# Substitutions in a nanobody designed against YdaS

The target was the YdaS antitoxin of the YdaST toxin-antitoxin system, from Burkholderiaceae.

Target sequence: MLRMNLIEQAIKHAGGVTAFTKALNELIERPVTYQAVKKWAAKGRLPRTEWTDETHYAAAIEQLTGGQVLRERLLQTGVASGISAPVEKEGA

Starting nanobody, numbered sequentially: QVQLQESGGGLVQAGGSLRLSCAASGSLAGINLAGWYRQAPGKEREFVAAILSSGSTVYADSVKGRFTISRDNAKNTVYLQMNSLKPEDTAVYYCAVLRKSRYALGYWGQGTQVTVSS

Modelled complex:
Amino acid sequence: MLRMNLIEQAIKHAGGVTAFTKALNELIERPVTYQAVKKWAAKGRLPRTEWTDETHYAAAIEQLTGGQVLRERLLQTGVASGISAPVEKEGA
Amino acid sequence: QVQLQESGGGLVQAGGSLRLSCAASGSLAGINLAGWYRQAPGKEREFVAAILSSGSTVYADSVKGRFTISRDNAKNTVYLQMNSLKPEDTAVYYCAVLRKSRYALGYWGQGTQVTVSS
Repeated sequence: MLRMNLIEQAIKHAGGVTAFTKALNELIERPVTYQAVKKWAAKGRLPRTEWTDETHYAAAIEQLTGGQVLRERLLQTGVASGISAPVEKEGA
Repeated sequence: QVQLQESGGGLVQAGGSLRLSCAASGSLAGINLAGWYRQAPGKEREFVAAILSSGSTVYADSVKGRFTISRDNAKNTVYLQMNSLKPEDTAVYYCAVLRKSRYALGYWGQGTQVTVSS
């Protein structure tokens, strides 16, 4: 049985997708859309820019969740999910 | 540096109200988000409410319509008005302030206990 992925957990800890997105955008340099966040939740991982160090969403999410979803775990989702090819650019 | 001091916690009967205060000893200038989190015994910490630098507010679904966050810039204080309290609102409430940065810096208070009896 599938369990909530880390992105879904972060959204739950932040009180829902609307609250999560609004609060996250106050903490990051490259704001994201509601639709981008929903894509992250569906895929269970952050956009590729997190691994190229262009964006720092994982750090902001750790802080926003009060430490309940850790940056290190979020950055492991690309490896753990077995992603073998680069994905198209995502986010705002 | 910002130091945060919460107050206003205590014991209240279900249906009652409490107002939590979070006084900052440093400047809140440049703070992007000020808010409240809570942690009940045996549960994970969860977001409750935040006031953004724009003045906009966001609430967890579980408290929407019952809790109100506000800020008094002259007193350097953030408030959480909690109405229609339920036993499930029982938790330690933490004040936090977060700043936009590459690493999303945050400052946290020590917490204040809220206990709602039936």

All structures and binding effects described here were computed and would need to be confirmed by experiment.

## p.Leu33Asp/p.Leu52Pro

With p.Leu33Asp/p.Leu52Pro, predicted binding was far weaker, and the starting nanobody remained the incumbent, or best design so far. Leu33 in CDR1 had rested against target Ala23, and Leu52 in CDR2 against target Glu26. The new design could not be placed reliably. A charge beside a nonpolar surface or proline's backbone constraint could each have been responsible.

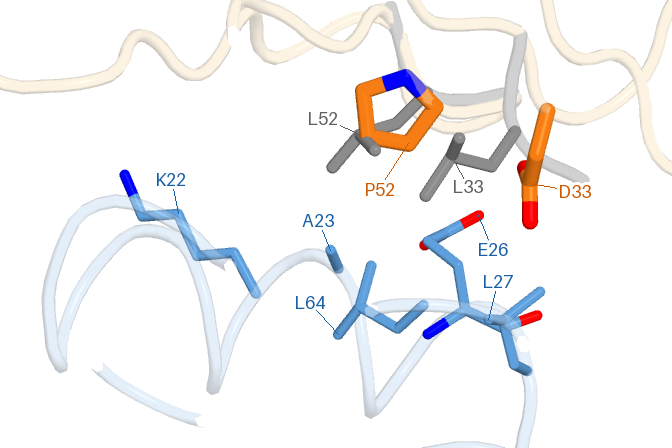
Close-up of p.Leu33Asp/p.Leu52Pro laid onto the earlier pose near target Ala23 and Glu26, with old side chains gray, new ones orange and target residues blue. Only one of the repeated predictions is pictured each time, with dashes for its possible hydrogen bonds; the description keeps to bonds found in a majority of the models.

## p.Ser101Gly/p.Leu105Thr

The CDR3 pair p.Ser101Gly/p.Leu105Thr increased predicted affinity and became the incumbent. Gly101, like the serine, only grazed target Leu27 and Glu29, while Thr105 brushed target Gln63 where leucine had made no lasting contact. Nearby, the binder's Arg102 backbone gained a hydrogen bond to target His56 and its Tyr103 gained one to target Asp53, although framework Asp61 lost its backbone bond to target Gly15. The pair may have helped the loop settle.

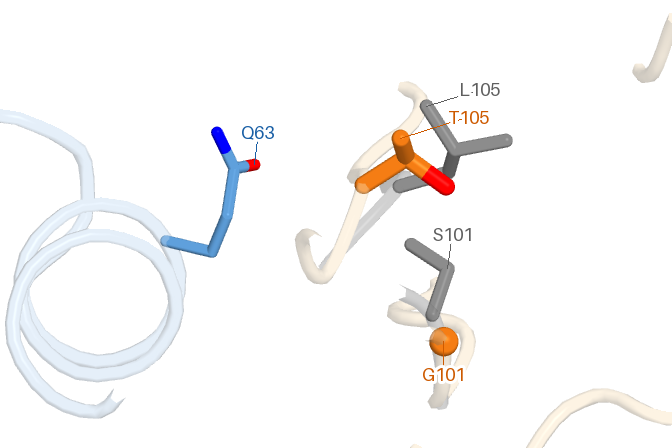
Close-up of p.Ser101Gly/p.Leu105Thr with target Gln63.

## p.Asn32Tyr/p.Leu98Gly

Computed binding went down sharply for p.Asn32Tyr/p.Leu98Gly, which was discarded. Asn32 in CDR1 had touched target Glu26, and Leu98 in CDR3 had covered target Leu27, Gln63 and Leu64. No dependable pose emerged. Removing the leucine probably emptied a largely hydrophobic site, though the bulky tyrosine may also have interfered.

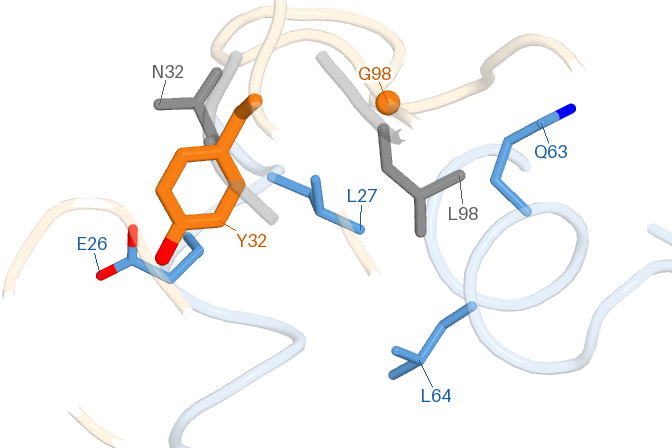
Close-up of p.Asn32Tyr/p.Leu98Gly laid onto the earlier pose, with target Glu26, Leu27, Gln63 and Leu64.

## p.Ser53Gly/p.Gly106Gln

The p.Ser53Gly/p.Gly106Gln design was expected to be a much weaker binder and was dropped. In the incumbent, Ser53 of CDR2 hydrogen-bonded to target Glu26, and the Gly106 backbone in CDR3 to target Gln63. The new pose was uncertain, so the lost hydroxyl and the added bulk both remained possible causes.

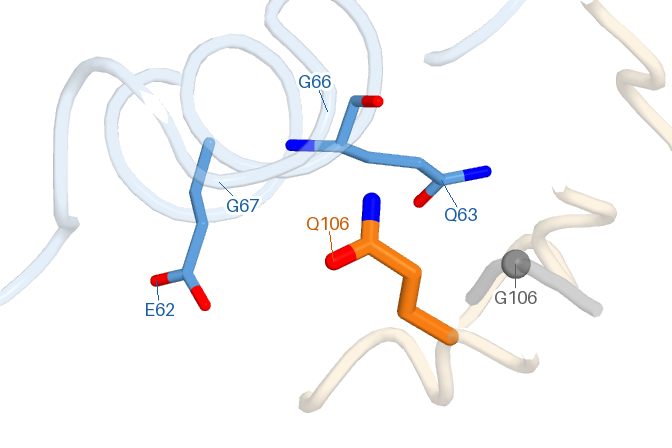
Close-up of p.Gly106Gln with target Glu62, Gln63, Gly66 and Gly67.

## p.Leu52Trp/p.Arg99Ala

Combined, p.Leu52Trp/p.Arg99Ala proved far inferior by the computed score, leaving the incumbent in place. Binder Leu52 had lain against target Lys22 and Glu26, whereas Arg99 in CDR3 had scarcely reached target Leu27. No credible complex was obtained. Tryptophan may have been too large, or the arginine may have supported the loop's shape.

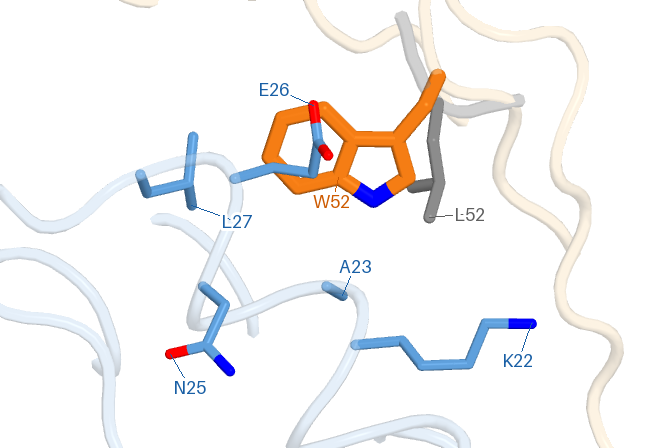
Close-up of p.Leu52Trp laid onto the earlier pose near target Lys22, Ala23 and Glu26.

## p.Gly106Arg

On its own, p.Gly106Arg greatly decreased predicted affinity and was not kept. The arginine hydrogen-bonded to both the backbone and side chain of target Gln63 and lay against target Gly66, but glycine's backbone bond was gone. The extra contacts apparently could not offset the cost of a long, charged side chain where the binder's backbone had approached closely.

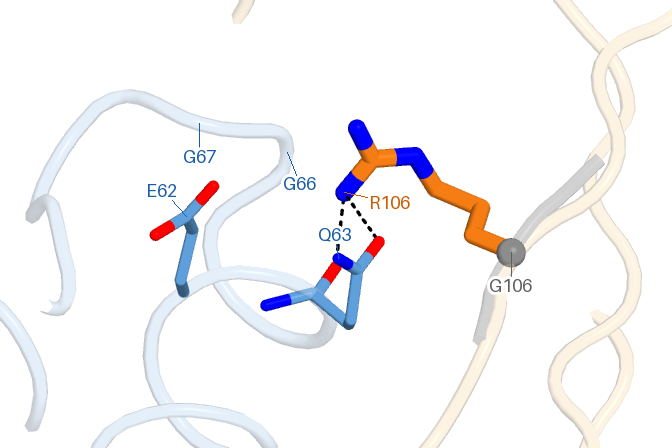
Close-up of p.Gly106Arg with target Glu62, Gln63, Gly66 and Gly67.

## p.Asn32Thr/p.Ser54Asp

Predicted binding was stronger with p.Asn32Thr/p.Ser54Asp, which took over as incumbent. Thr32 kept asparagine's contact with target Glu26 and added a hydrogen bond to its backbone, and binder Lys100 now also leaned on that glutamate. Position 54 in CDR2 made no persistent contact before or after. The new bond offered a plausible explanation, but neither substitution was tested alone.

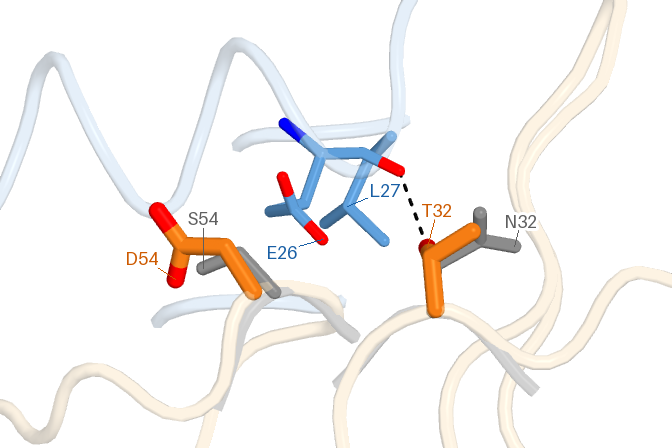
Close-up of p.Asn32Thr/p.Ser54Asp with target Glu26 and Leu27.

## p.Leu33Pro/p.Ser56Gly

Introducing p.Leu33Pro/p.Ser56Gly made computed binding go down, and the incumbent stood. Binder Pro33 touched target Glu26 in place of leucine's contact with Ala23, while position 56 in CDR2 stayed clear of the target. The binder's Thr32 and Lys100 both lost hold of target Glu26, suggesting that CDR1 had shifted. New CDR3 contacts with target Ile28, Gln63 and Arg71 did not compensate.

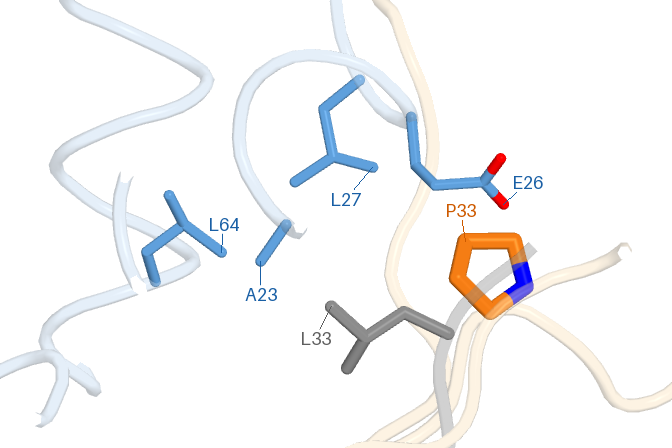
Close-up of p.Leu33Pro with target Ala23, Glu26, Leu27 and Leu64.

## p.Tyr103Ser/p.Gly106Ser

The substitutions p.Tyr103Ser/p.Gly106Ser left predicted affinity essentially unchanged and were not adopted. Binder Tyr103 had hydrogen-bonded to target Asp53 and His56 and rested on His56 and Ala59, whereas serine merely skimmed Ala59. Binder Ser106, unlike the earlier arginine, preserved the backbone bond to target Gln63, and it added another. Either a loss and a gain cancelled, or neither mattered much.

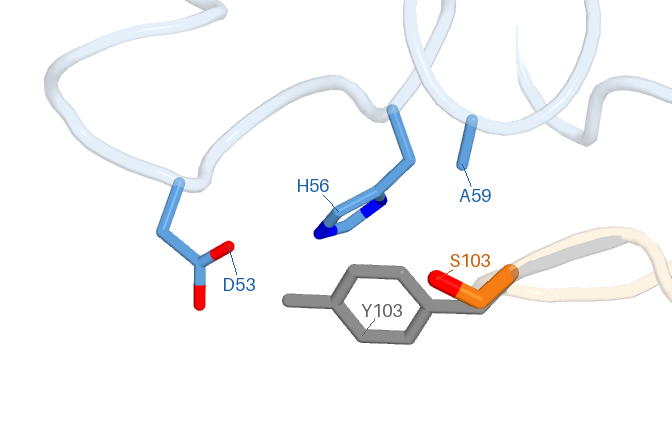
Close-up of p.Tyr103Ser with target Asp53, His56 and Ala59.

## p.Ala104Leu

With p.Ala104Leu, the nanobody was expected to be a far weaker binder, and alanine was retained. This CDR3 alanine had sat on target Ala60, and leucine spread onto Ala59 and Gln63 as well. However, the binder lost its Arg102 backbone bond to target His56 and both Tyr103 hydrogen bonds. The larger side chain probably displaced the loop from the target helix.

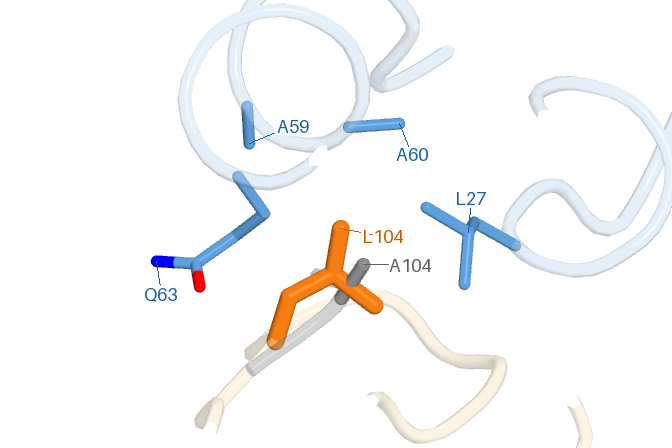
Close-up of p.Ala104Leu with target Leu27, Ala59, Ala60 and Gln63.

## p.Leu52Glu/p.Val58Leu

The CDR2 pair p.Leu52Glu/p.Val58Leu was markedly inferior by the computed score and was set aside. Leu52 had contacted target Lys22 and Glu26, and Val58 target Ala19. The design had no trustworthy pose. Repulsion from target Glu26 was a reasonable suspect, as was crowding at Ala19.

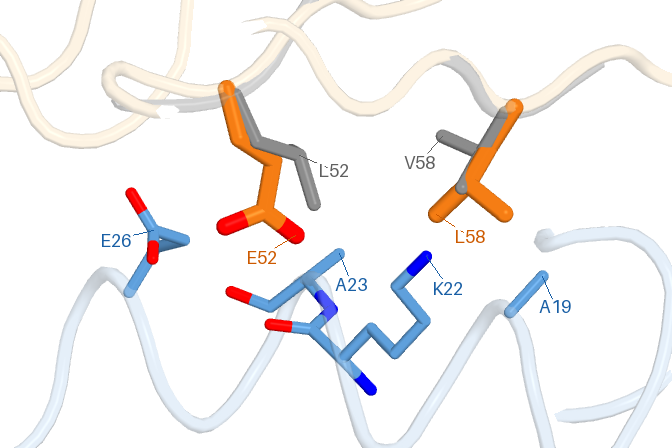
Close-up of p.Leu52Glu/p.Val58Leu laid onto the earlier pose, with target Ala19, Lys22, Ala23 and Glu26.

## p.Leu52Met

After p.Leu52Met, computed binding held level, so the incumbent kept its leucine. Methionine met the same target residues, Lys22 and Glu26. A nonpolar side chain of similar size seemed equally able to lie along their aliphatic portions.

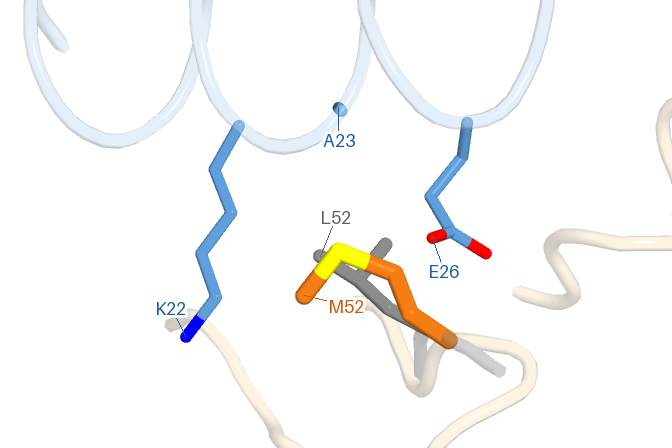
Close-up of p.Leu52Met with target Lys22, Ala23 and Glu26.

## p.Ala104Gly

Predicted affinity decreased with p.Ala104Gly, which was not carried forward. Glycine exchanged alanine's contact with target Ala60 for a backbone hydrogen bond to target Gln63. The binder lost the same Arg102 and Tyr103 bonds as with leucine. In this background, a methyl group appeared to be the best size for seating the loop.

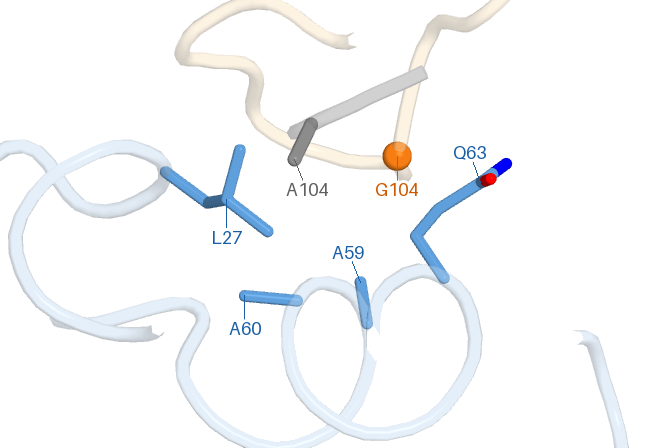
Close-up of p.Ala104Gly with target Leu27, Ala59, Ala60 and Gln63.

## p.Ser53Asp

The single substitution p.Ser53Asp made predicted binding much weaker and was rejected. Binder Ser53 had hydrogen-bonded to target Glu26 through both backbone and side chain, and the new design found no convincing pose. Aspartate removed a hydroxyl donor and presumably brought two negative charges together. The earlier glycine had also lacked that hydroxyl.

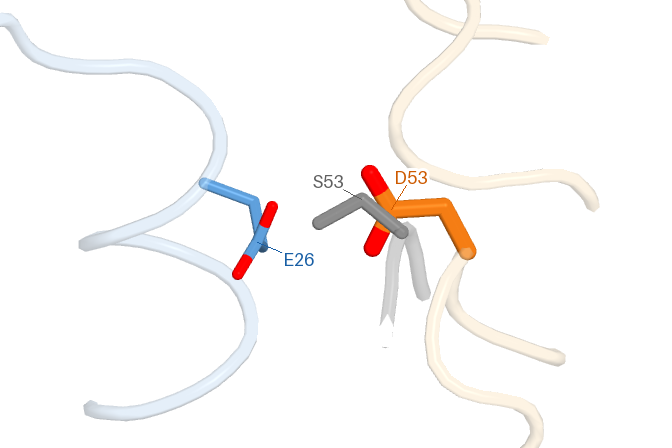
Close-up of p.Ser53Asp with target Glu26.

## p.Leu98Phe

Computed binding went up with p.Leu98Phe, and this design became the incumbent. Phenylalanine touched the same target residues as leucine, namely Leu27, Gln63 and Leu64, and probably filled the space among them more completely. Binder Leu33 gained contacts with target Glu26 and Leu27, framework Tyr37 moved from target Leu64 to His13, and binder Leu52 lost touch with target Lys22.

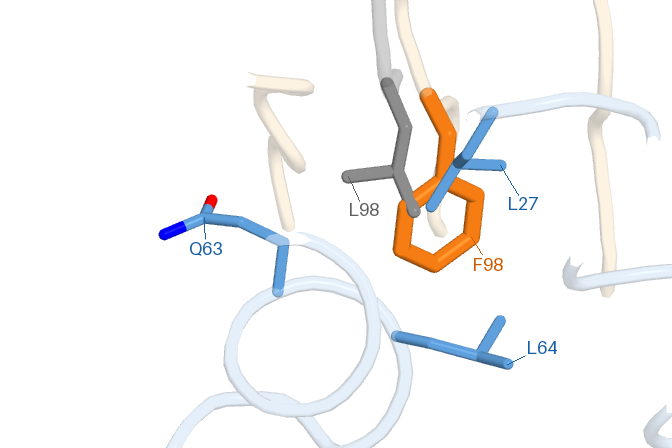
Close-up of p.Leu98Phe with target Leu27, Gln63 and Leu64.

## p.Leu52Phe/p.Ala104Gly

With p.Leu52Phe/p.Ala104Gly, predicted binding was about the same, and the incumbent was unchanged. Binder Phe52 extended leucine's contact with target Glu26 to Ala19, Lys22 and Ala23, while Gly104 gave up alanine's packing against target Leu27 and Ala60. Framework Arg45 gained hydrogen bonds to target Gly66 and Gln68, and framework Phe47 lost its bond to target His13. The ring may have offset a glycine penalty, but it was never tested alone.

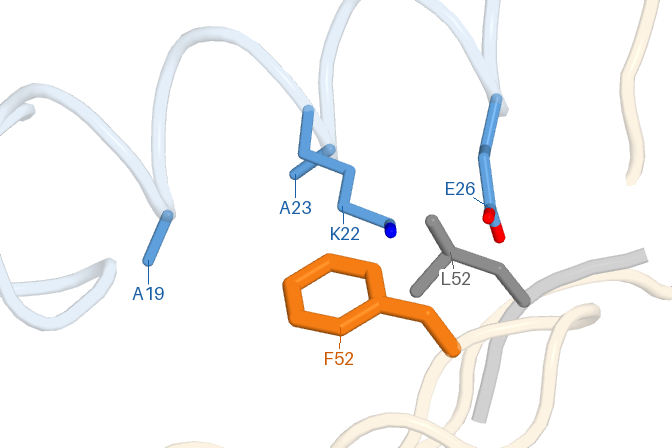
Close-up of p.Leu52Phe with target Ala19, Lys22, Ala23 and Glu26.

## The resulting design and the target's preferences

The best design carried p.Asn32Thr/p.Ser54Asp/p.Leu98Phe/p.Ser101Gly/p.Leu105Thr. It had a confidently modelled interface and was expected to be a far stronger binder than the starting nanobody.

Final sequence: QVQLQESGGGLVQAGGSLRLSCAASGSLAGITLAGWYRQAPGKEREFVAAILSDGSTVYADSVKGRFTISRDNAKNTVYLQMNSLKPEDTAVYYCAVFRKGRYATGYWGQGTQVTVSS

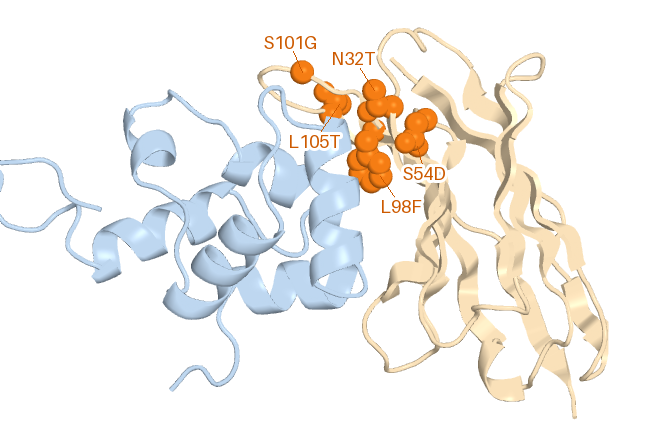
The final complex, with the target pale blue, the binder pale orange and side chains that differ from the start as orange spheres.

The predictions favored a large hydrophobic side chain at binder position 98, with phenylalanine outperforming leucine against target Leu27, Gln63 and Leu64. Around target Glu26 they favored small hydroxyl-bearing residues, Ser53 and probably Thr32, supported by the nonpolar Leu33. Binder position 52 accepted leucine or methionine, and phenylalanine in one combination.

In CDR3, the predictions favored alanine at 104 against target Ala60, and glycine or possibly serine at 106, keeping the backbone bond to target Gln63. The binder's Gly101/Thr105 pair accompanied additional bonds to target Asp53 and His56, where binder Arg102 supplied a salt bridge and Tyr103 appeared replaceable. Framework Tyr37, Arg45 and Phe47 gathered around target His13 but were never varied.

The clearest things to avoid were aspartate at binder position 53, leucine at 104 and arginine at 106, with a smaller predicted cost for glycine alone at 104. Proline or an acidic residue at 33 or 52, tryptophan at 52 and glycine at 98 were also suspect, although each was tried only in a pair. Additional contacts did not by themselves raise predicted affinity, and bulk seemed to help only where the target had room for it.